# Shaping a minibinder against a DUF1318 protein

The starting design is a 74-residue minibinder that lays two helices across a mostly helical face of its target, a DUF1318 domain-containing protein from Betaproteobacteria. All structures and binding outcomes here are computer predictions, not measurements.

Target sequence: MKRLLLALAAAISLTSQPALAAPPTPSQINLDIGTPPVIAVRHSLAQRQSRLIRFFDAGIMGLDINGMVKVRDQERLSRQHLSVQQAAGKTIDQENPDRMSLIYAIAEAHGGKEAIPVVKEMMAKRWREQFKSGWWMEDEHGNWIRKP

Starting design: MTLREILKIIYVQQIRETLMEPHVVNKKHGKTYIQIMESSSKKERKKLKKKLKKLKKKRKRLFARLENLFDLKA

Predicted complex (target, then binder):
């Protein structure tokens, strides 16, 4: 029993790609990797997209420098019905954890811990590039700018 | 194979087992929120809101565990 478990663990380790001693370069990372964890998280993100679009169109939410969703205009949000205010908070509470789960799933497929900061940066860039013209993005100084 | 190498293999397996748990809990959190929005019962909504709070805490603990497992493997 103990030797069988050690042999199985060793076989799994031998068939895995070696962990990188240094962080992988961006060219070594496939952000579009189709592992089951990545596919599952992307599905959840896709299902929420129409809800996010309404808040982005209204100027209530925007995208921060790290590619995370946040309230951009708290005063405009506070003038909405309470149910809308609660929906905005819950949408953020659902979206950002899934964005982090996607980052961790991609990173695990590319060496784990060392890949995390590279994948974070690459995904933040991709989410900012895909963000639609006219929606609000936070710059490095915390100022809200409409994407050109 | 050294003890260190065996422990790293065990931590890799634990990462694989834990990787998706925050996502599963997040999906349950989202479903629970929808149930609150659809509920006509004040008593049911109160129970479901307590469930949301528990799920949010569990999600936070699972992300913390995953991050710790990544650190231990490294």
């Amino acid at each position: 029993m103990k030797r069988l478990l050690l042999a199985l663990a060793a076989a799994i380790s031998l068939t895995s790609q070696p962990a990188l001693a240094a962080p992988p370069t961006p060219s070594q990372i496939n952000l579009d990797i189709g592992t089951p964890p990545v596919i599952a998280v992307r599905h959840s993100l896709a299902q929420r997209q129409s809800r996010l679009i309404r808040f982005f169109d209204a100027g209530i939410m925007g995208l921060d420098i790290n590619g995370m969703v946040k309230v951009r205009d708290q005063e405009r949000l506070s003038r909405q019905h309470l149910s809308v205010q609660q929906a905005a908070g819950k949408t953020i509470d659902q979206e950002n954890p899934d964005r982090m789960s996607l980052i961790y799933a991609i990173a695990e497929a590319h060496g784990g811990k060392e890949a995390i900061p590279v994948v974070k940066e690459m995904m933040a860039k991709r989410w900012r590039e895909q963000f639609k013209s006219g929606w609000w993005m936070e710059d490095e100084h915390g100022n809200w700018i409409r994407k050109p | 194979m050294t003890l260190r190498e065996i422990l790293k293999i065990i931590y890799v397996q634990q990462i694989r087992e834990t990787l998706m748990e925050p996502h599963v809990v997040n999906k349950k959190h989202g479903k629970t929120y929808i149930q609150i929005m659809e509920s006509s019962s004040k008593k049911e909504r109160k129970k479901l809101k307590k469930k949301l709070k528990k799920l949010k805490k569990k999600r936070k603990r699972l992300f913390a565990r995953l991050e710790n497992l990544f650190d231990l493997k490294a």

On binder helix 1, L19 rests against target P37, Y104, A105 and E108, while binder H23 and N26 make hydrogen bonds. On helix 2, binder F63, L66, E67 and F70 gather around target Y104, flanked by salt bridges to target D93 and K113. Every change below is to the binder, and each design is compared with the best so far, called the working design.

## Polar contacts on both helices

Problem: Rank H23N/E67V against the working design: which is predicted to bind more strongly?

Solution: The working design, by far. Binder H23 touches target A40 and V41 and hydrogen-bonds to S44, while binder E67 hydrogen-bonds to target Y104. The variant cannot be placed reliably. Losing those bonds may be why, but neither change can be singled out.

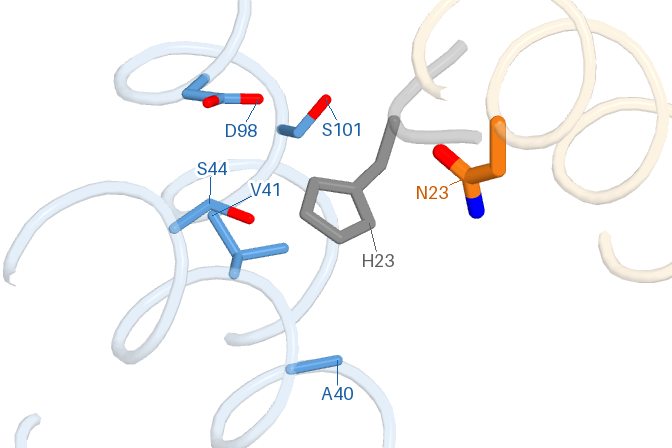
H23N is laid onto the earlier pose near target A40, V41 and S44, with the old side chain gray, the new one orange and target residues blue. In every panel, a dashed line is a polar contact in that particular model; the text follows the consensus of the predictions, so the two can differ.

Problem: I'm tempted to drop D71R/K73R. Would that mean missing a better binder?

Solution: No, drop it; predicted binding declines sharply. Binder R73 gains a salt bridge to target E108, but binder position 71 loses its bridge to target K113. Facing that lysine with another positive charge may outweigh the gain.

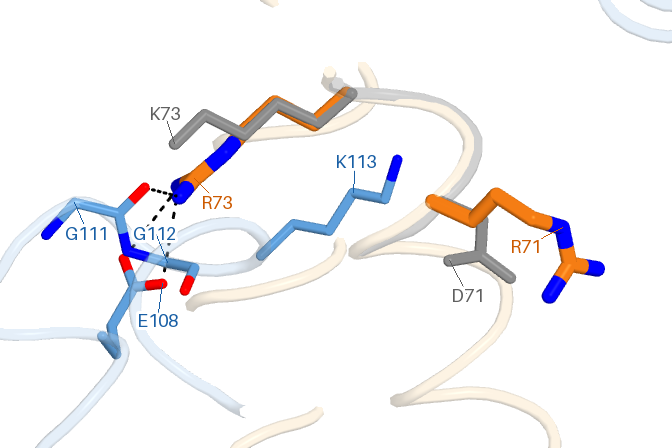
D71R/K73R is shown near target E108, G111 and K113, with the old binder laid onto the new pose.

## Along helix 1

Problem: Verdict on P22I?

Solution: Strongly beneficial in the prediction, so it joins the working design. Either residue only grazes target S101, but contacts shift nearby: binder I15, R16 and M20 gain target E108, P37 and A40, respectively, while binder L19 and M20 shed some packing. Proline lacks the backbone NH that a helix uses for hydrogen bonding, so replacing it plausibly lets helix 1 sit better.

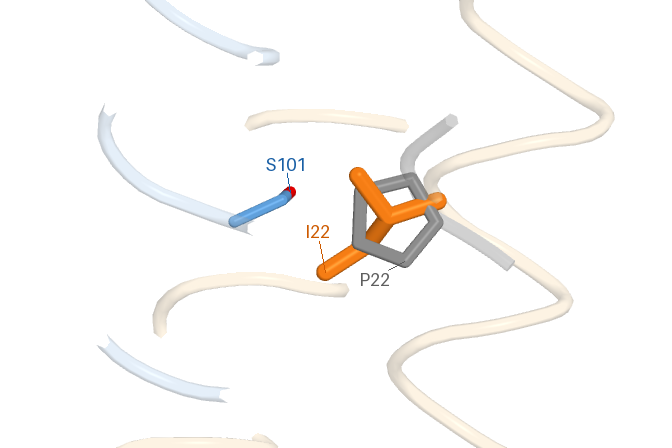
P22I is shown beside target S101, with the old binder laid onto the new pose.

Problem: Can I order V12F without worrying about losing binding?

Solution: No, predicted binding drops. Like valine, the larger ring hardly reaches target E108. Binder L19 regains target Y104, so the contacts do not explain the decline.

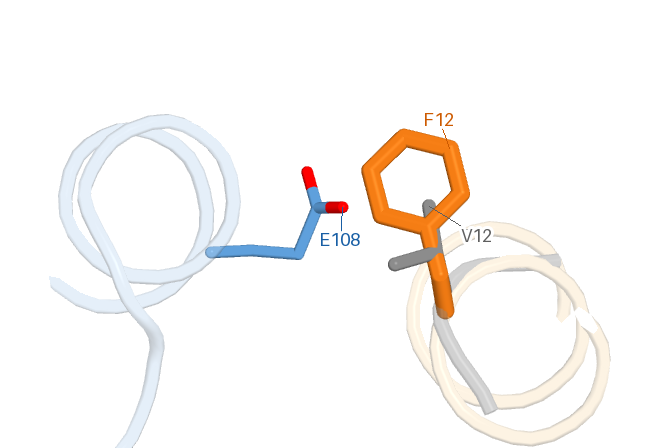
V12F is shown beside target E108.

## The target's G111–G112 loop and its surroundings

Problem: Is K73G expected to be affinity-enhancing or affinity-reducing?

Solution: Expected to be enhancing, and it is carried forward. The lysine only brushes target E108, G111 and G112, and glycine makes no lasting contact. However, binder D71 now packs against target K113, and binder L19 against target Y104. A smaller, more flexible residue may help its neighbours settle.

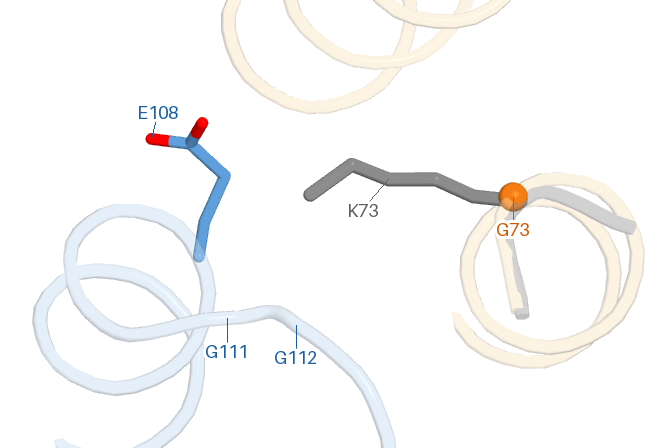
K73G is shown near target E108, G111 and G112.

Problem: Where does V12Y/A74Y land relative to the working design?

Solution: Far below it in predicted binding. Binder Y12 scarcely meets target E108. Binder position 74 moves from target K113 to G111 and G112, and binder D71 also stops packing against that lysine. Disturbing this patch may be costly, though the two changes are not separated.

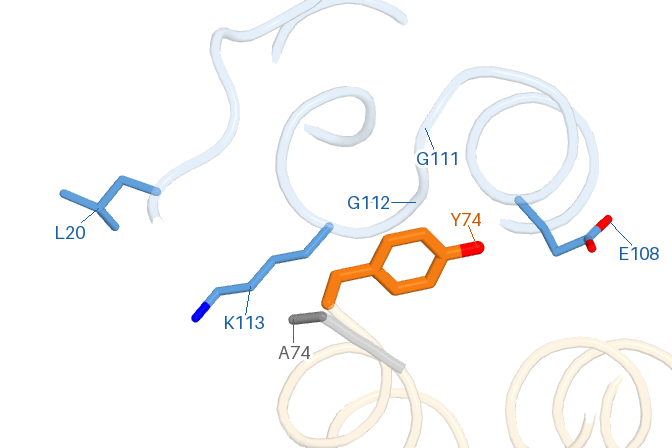
A74Y is shown near target G111, G112 and K113.

Problem: Rank V12F/H29I against the working design: which binds more strongly?

Solution: The variant is predicted to be stronger, and both changes are kept. Binder F12 now lies against target E108, G111 and G112. Binder I29 only skims target D93, but nearby binder Y33 gains a hydrogen bond to it. Since V12F alone hurts an earlier design, the gain may come from H29I or depend on the combination.

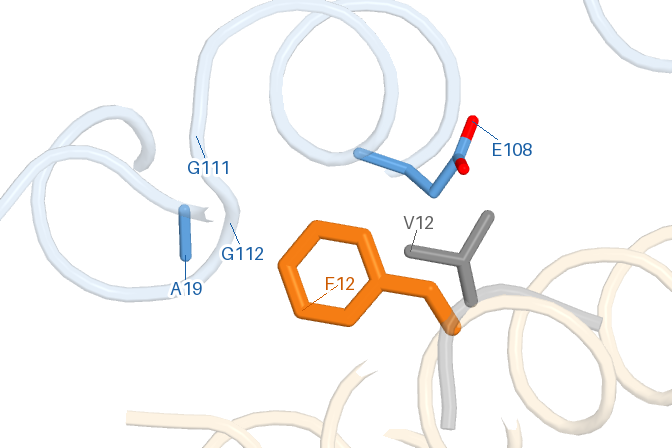
V12F is shown near target E108, G111 and G112, with the old binder laid onto the new pose.

## Around target Y104

Problem: I'm tempted to drop E67R. Would I miss a better binder?

Solution: No, drop it; modelled binding declines. Binder E67 hydrogen-bonds to target Y104, whereas arginine hardly touches it. A carboxylate readily accepts a hydrogen bond from a tyrosine hydroxyl and arginine's side chain does not, which probably contributes. Some helix 1 contacts also disappear.

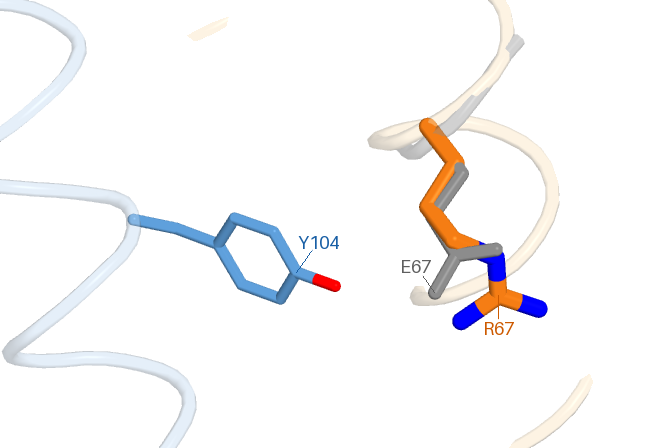
E67R is shown beside target Y104.

Problem: Verdict on L66A?

Solution: Predicted to be neutral, so the working design keeps leucine. Alanine gives up the contact with target Y104, while binder F70 picks up target A107. The remaining residues around the tyrosine may cover it well enough.

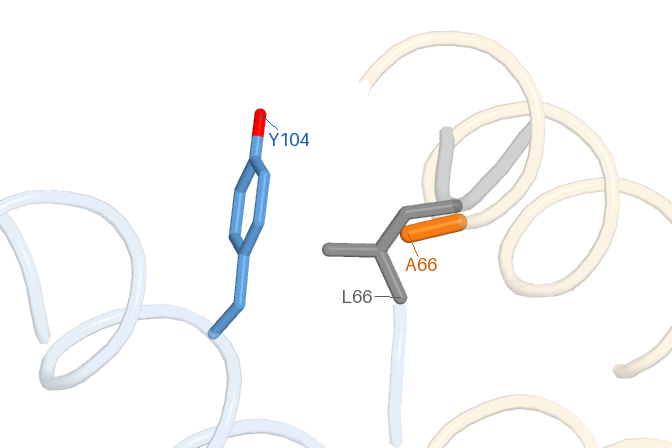
L66A is shown beside target Y104.

Problem: Can I order I29F/F63Y without risking binding?

Solution: No, binding is expected to fall steeply. Binder F29 gains packing against target K90, D93 and Q94, and binder Y63 hydrogen-bonds to target S101 and the P97 backbone. Yet binder position 63 loses target M100, and binder Y33 loses target D93. The new contacts may displace more useful ones, and either change could be responsible.

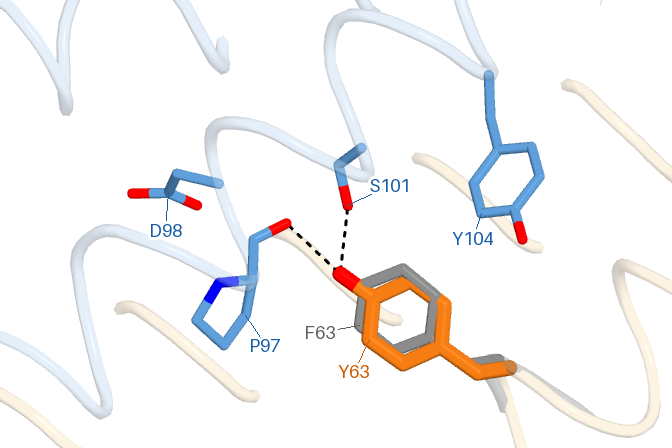
F63Y is shown near target P97, S101 and Y104, with the old binder laid onto the new pose.

## Charges near target E108

Problem: Is R16E expected to enhance or reduce affinity?

Solution: Expected to do neither, and arginine stays. Glutamate still packs against target P37 but trades a salt bridge with target E108 for a like-charge pairing. That bridge apparently adds little, as is common where water screens surface charges.

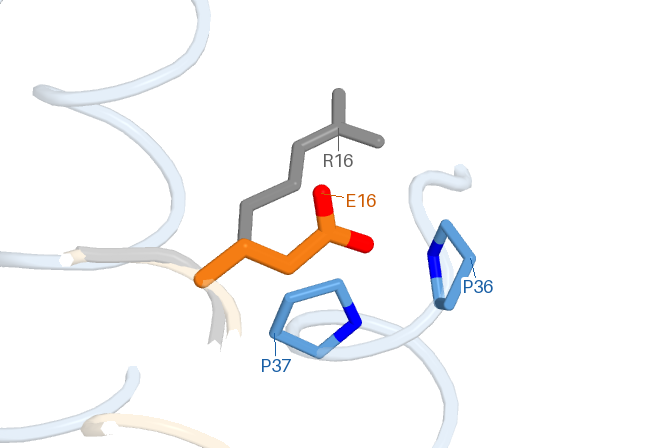
R16E is shown near target P36 and P37, with the old binder laid onto the new pose.

Problem: Where does F12R/G30E land relative to the working design?

Solution: On par in the prediction, so neither change is adopted. Binder R12 replaces the ring's packing with a salt bridge and a hydrogen bond to target E108, and binder E30 pairs with target R51. Losses elsewhere, including binder I34 against target K90, may offset these gains.

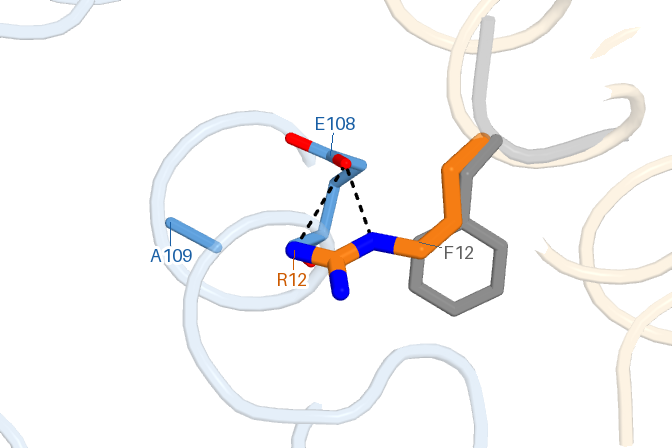
F12R is shown near target E108 and A109, with the old binder laid onto the new pose.

## The binding face of helix 1

Problem: Rank N26L against the working design: which binds more strongly?

Solution: The working design is predicted to be stronger. Binder N26 hydrogen-bonds to target D98 and the Q94 backbone, whereas leucine only rests against target P97 and D98. Nonpolar packing seems a poor substitute at this polar spot.

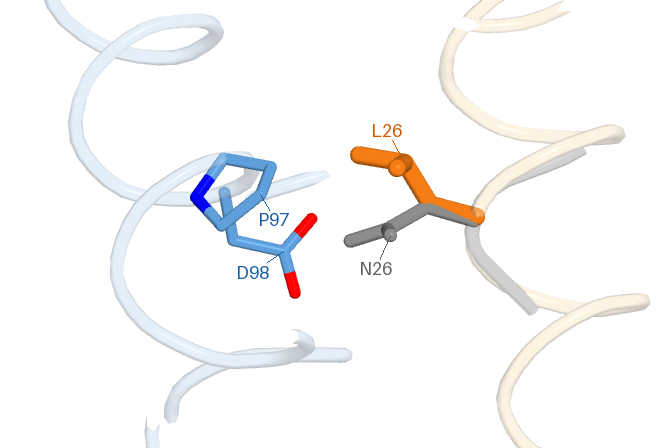
N26L is shown near target P97 and D98, with the old binder laid onto the new pose.

Problem: If I drop Y33N, do I miss a better binder?

Solution: No, computed binding is about the same, and tyrosine stays. Asparagine keeps contact with target K90 but loses the packing and hydrogen bond with target D93. Binder N26 gains a bond to target Q94, which may compensate.

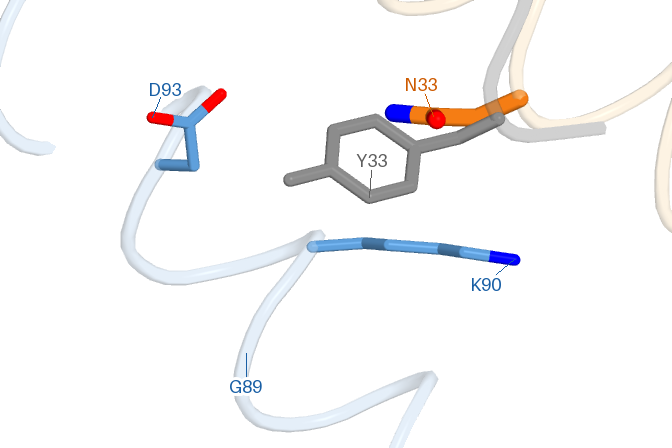
Y33N is shown near target G89, K90 and D93.

Problem: Verdict on L19Y?

Solution: Predicted to be severely detrimental. Binder L19 nestles among target P37, S101, Y104 and A105, and with tyrosine no dependable bound arrangement emerges. The space is probably too tight for a large ring with a polar tip.

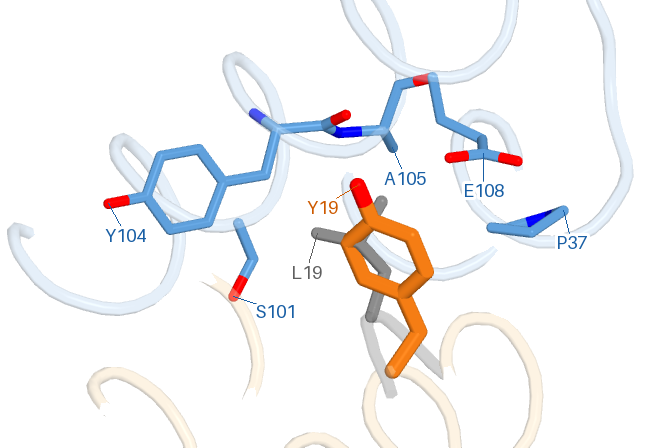
L19Y is shown among target P37, S101, Y104 and A105.

Problem: Can I order F12D without worrying about binding?

Solution: Yes, binding is expected to hold steady, though the working design keeps F12. Aspartate gives up packing against target E108, G111 and G112 and puts a negative charge near that glutamate. This tolerance suggests that the ring contributes little.

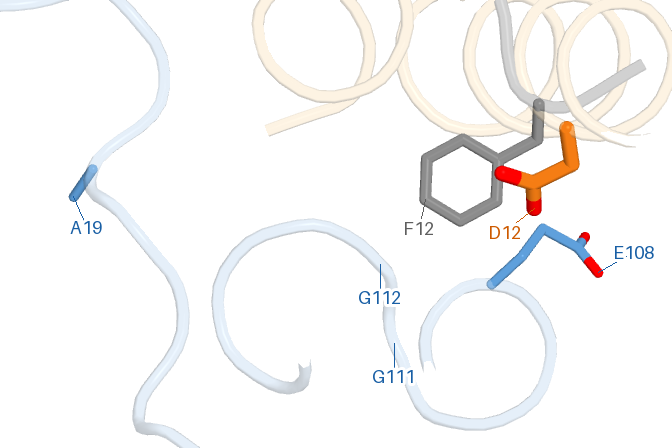
F12D is shown near target E108, G111 and G112.

Problem: Is N26K expected to be affinity-enhancing or affinity-reducing?

Solution: Expected to be reducing. Lysine forms a salt bridge with target D98 and a hydrogen bond to target S44, but loses the bonds to target Q94. Leucine loses them too, which suggests that asparagine's short reach and bonding geometry suit this site.

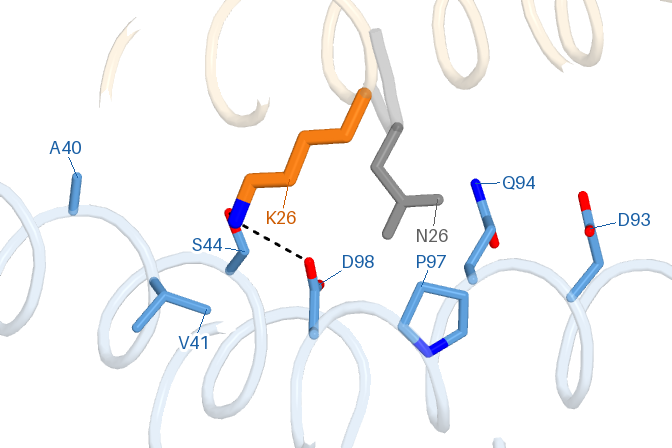
N26K is shown near target S44, Q94 and D98.

## The whole interface

The best design overall carries V12F/P22I/H29I/K73G and is predicted to bind far better than the start.

Final design: MTLREILKIIYFQQIRETLMEIHVVNKKIGKTYIQIMESSSKKERKKLKKKLKKLKKKRKRLFARLENLFDLGA

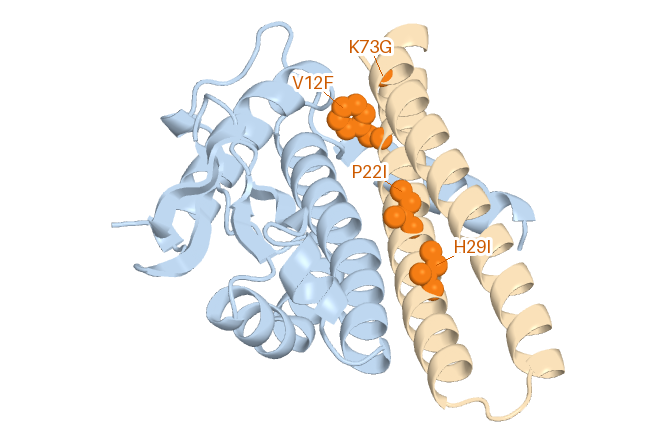
The final complex shows the target in pale blue and the binder in pale orange, with side chains that differ from the start as orange spheres.

The predictions favor a binder that covers the patch around target Y104 with nonpolar side chains and borders it with well-placed polar ones. Single changes support leucine over tyrosine at binder position 19, asparagine at 26 facing target Q94 and D98, and glutamate at binder position 67. Paired changes suggest, less firmly, keeping binder H23, F63 and an acidic D71 opposite target K113. Binder F70 packs broadly, although it is never varied.

The predictions also favor a helix 1 without proline at position 22 and small residues at the binder's tip, while binder positions 12, 16, 33 and 66 tolerate substitution in the final design. They disfavor extra bulk at binder position 19, a positive charge at 26 or 67 and possibly 71, and new contacts made at the expense of the bonds to target Q94.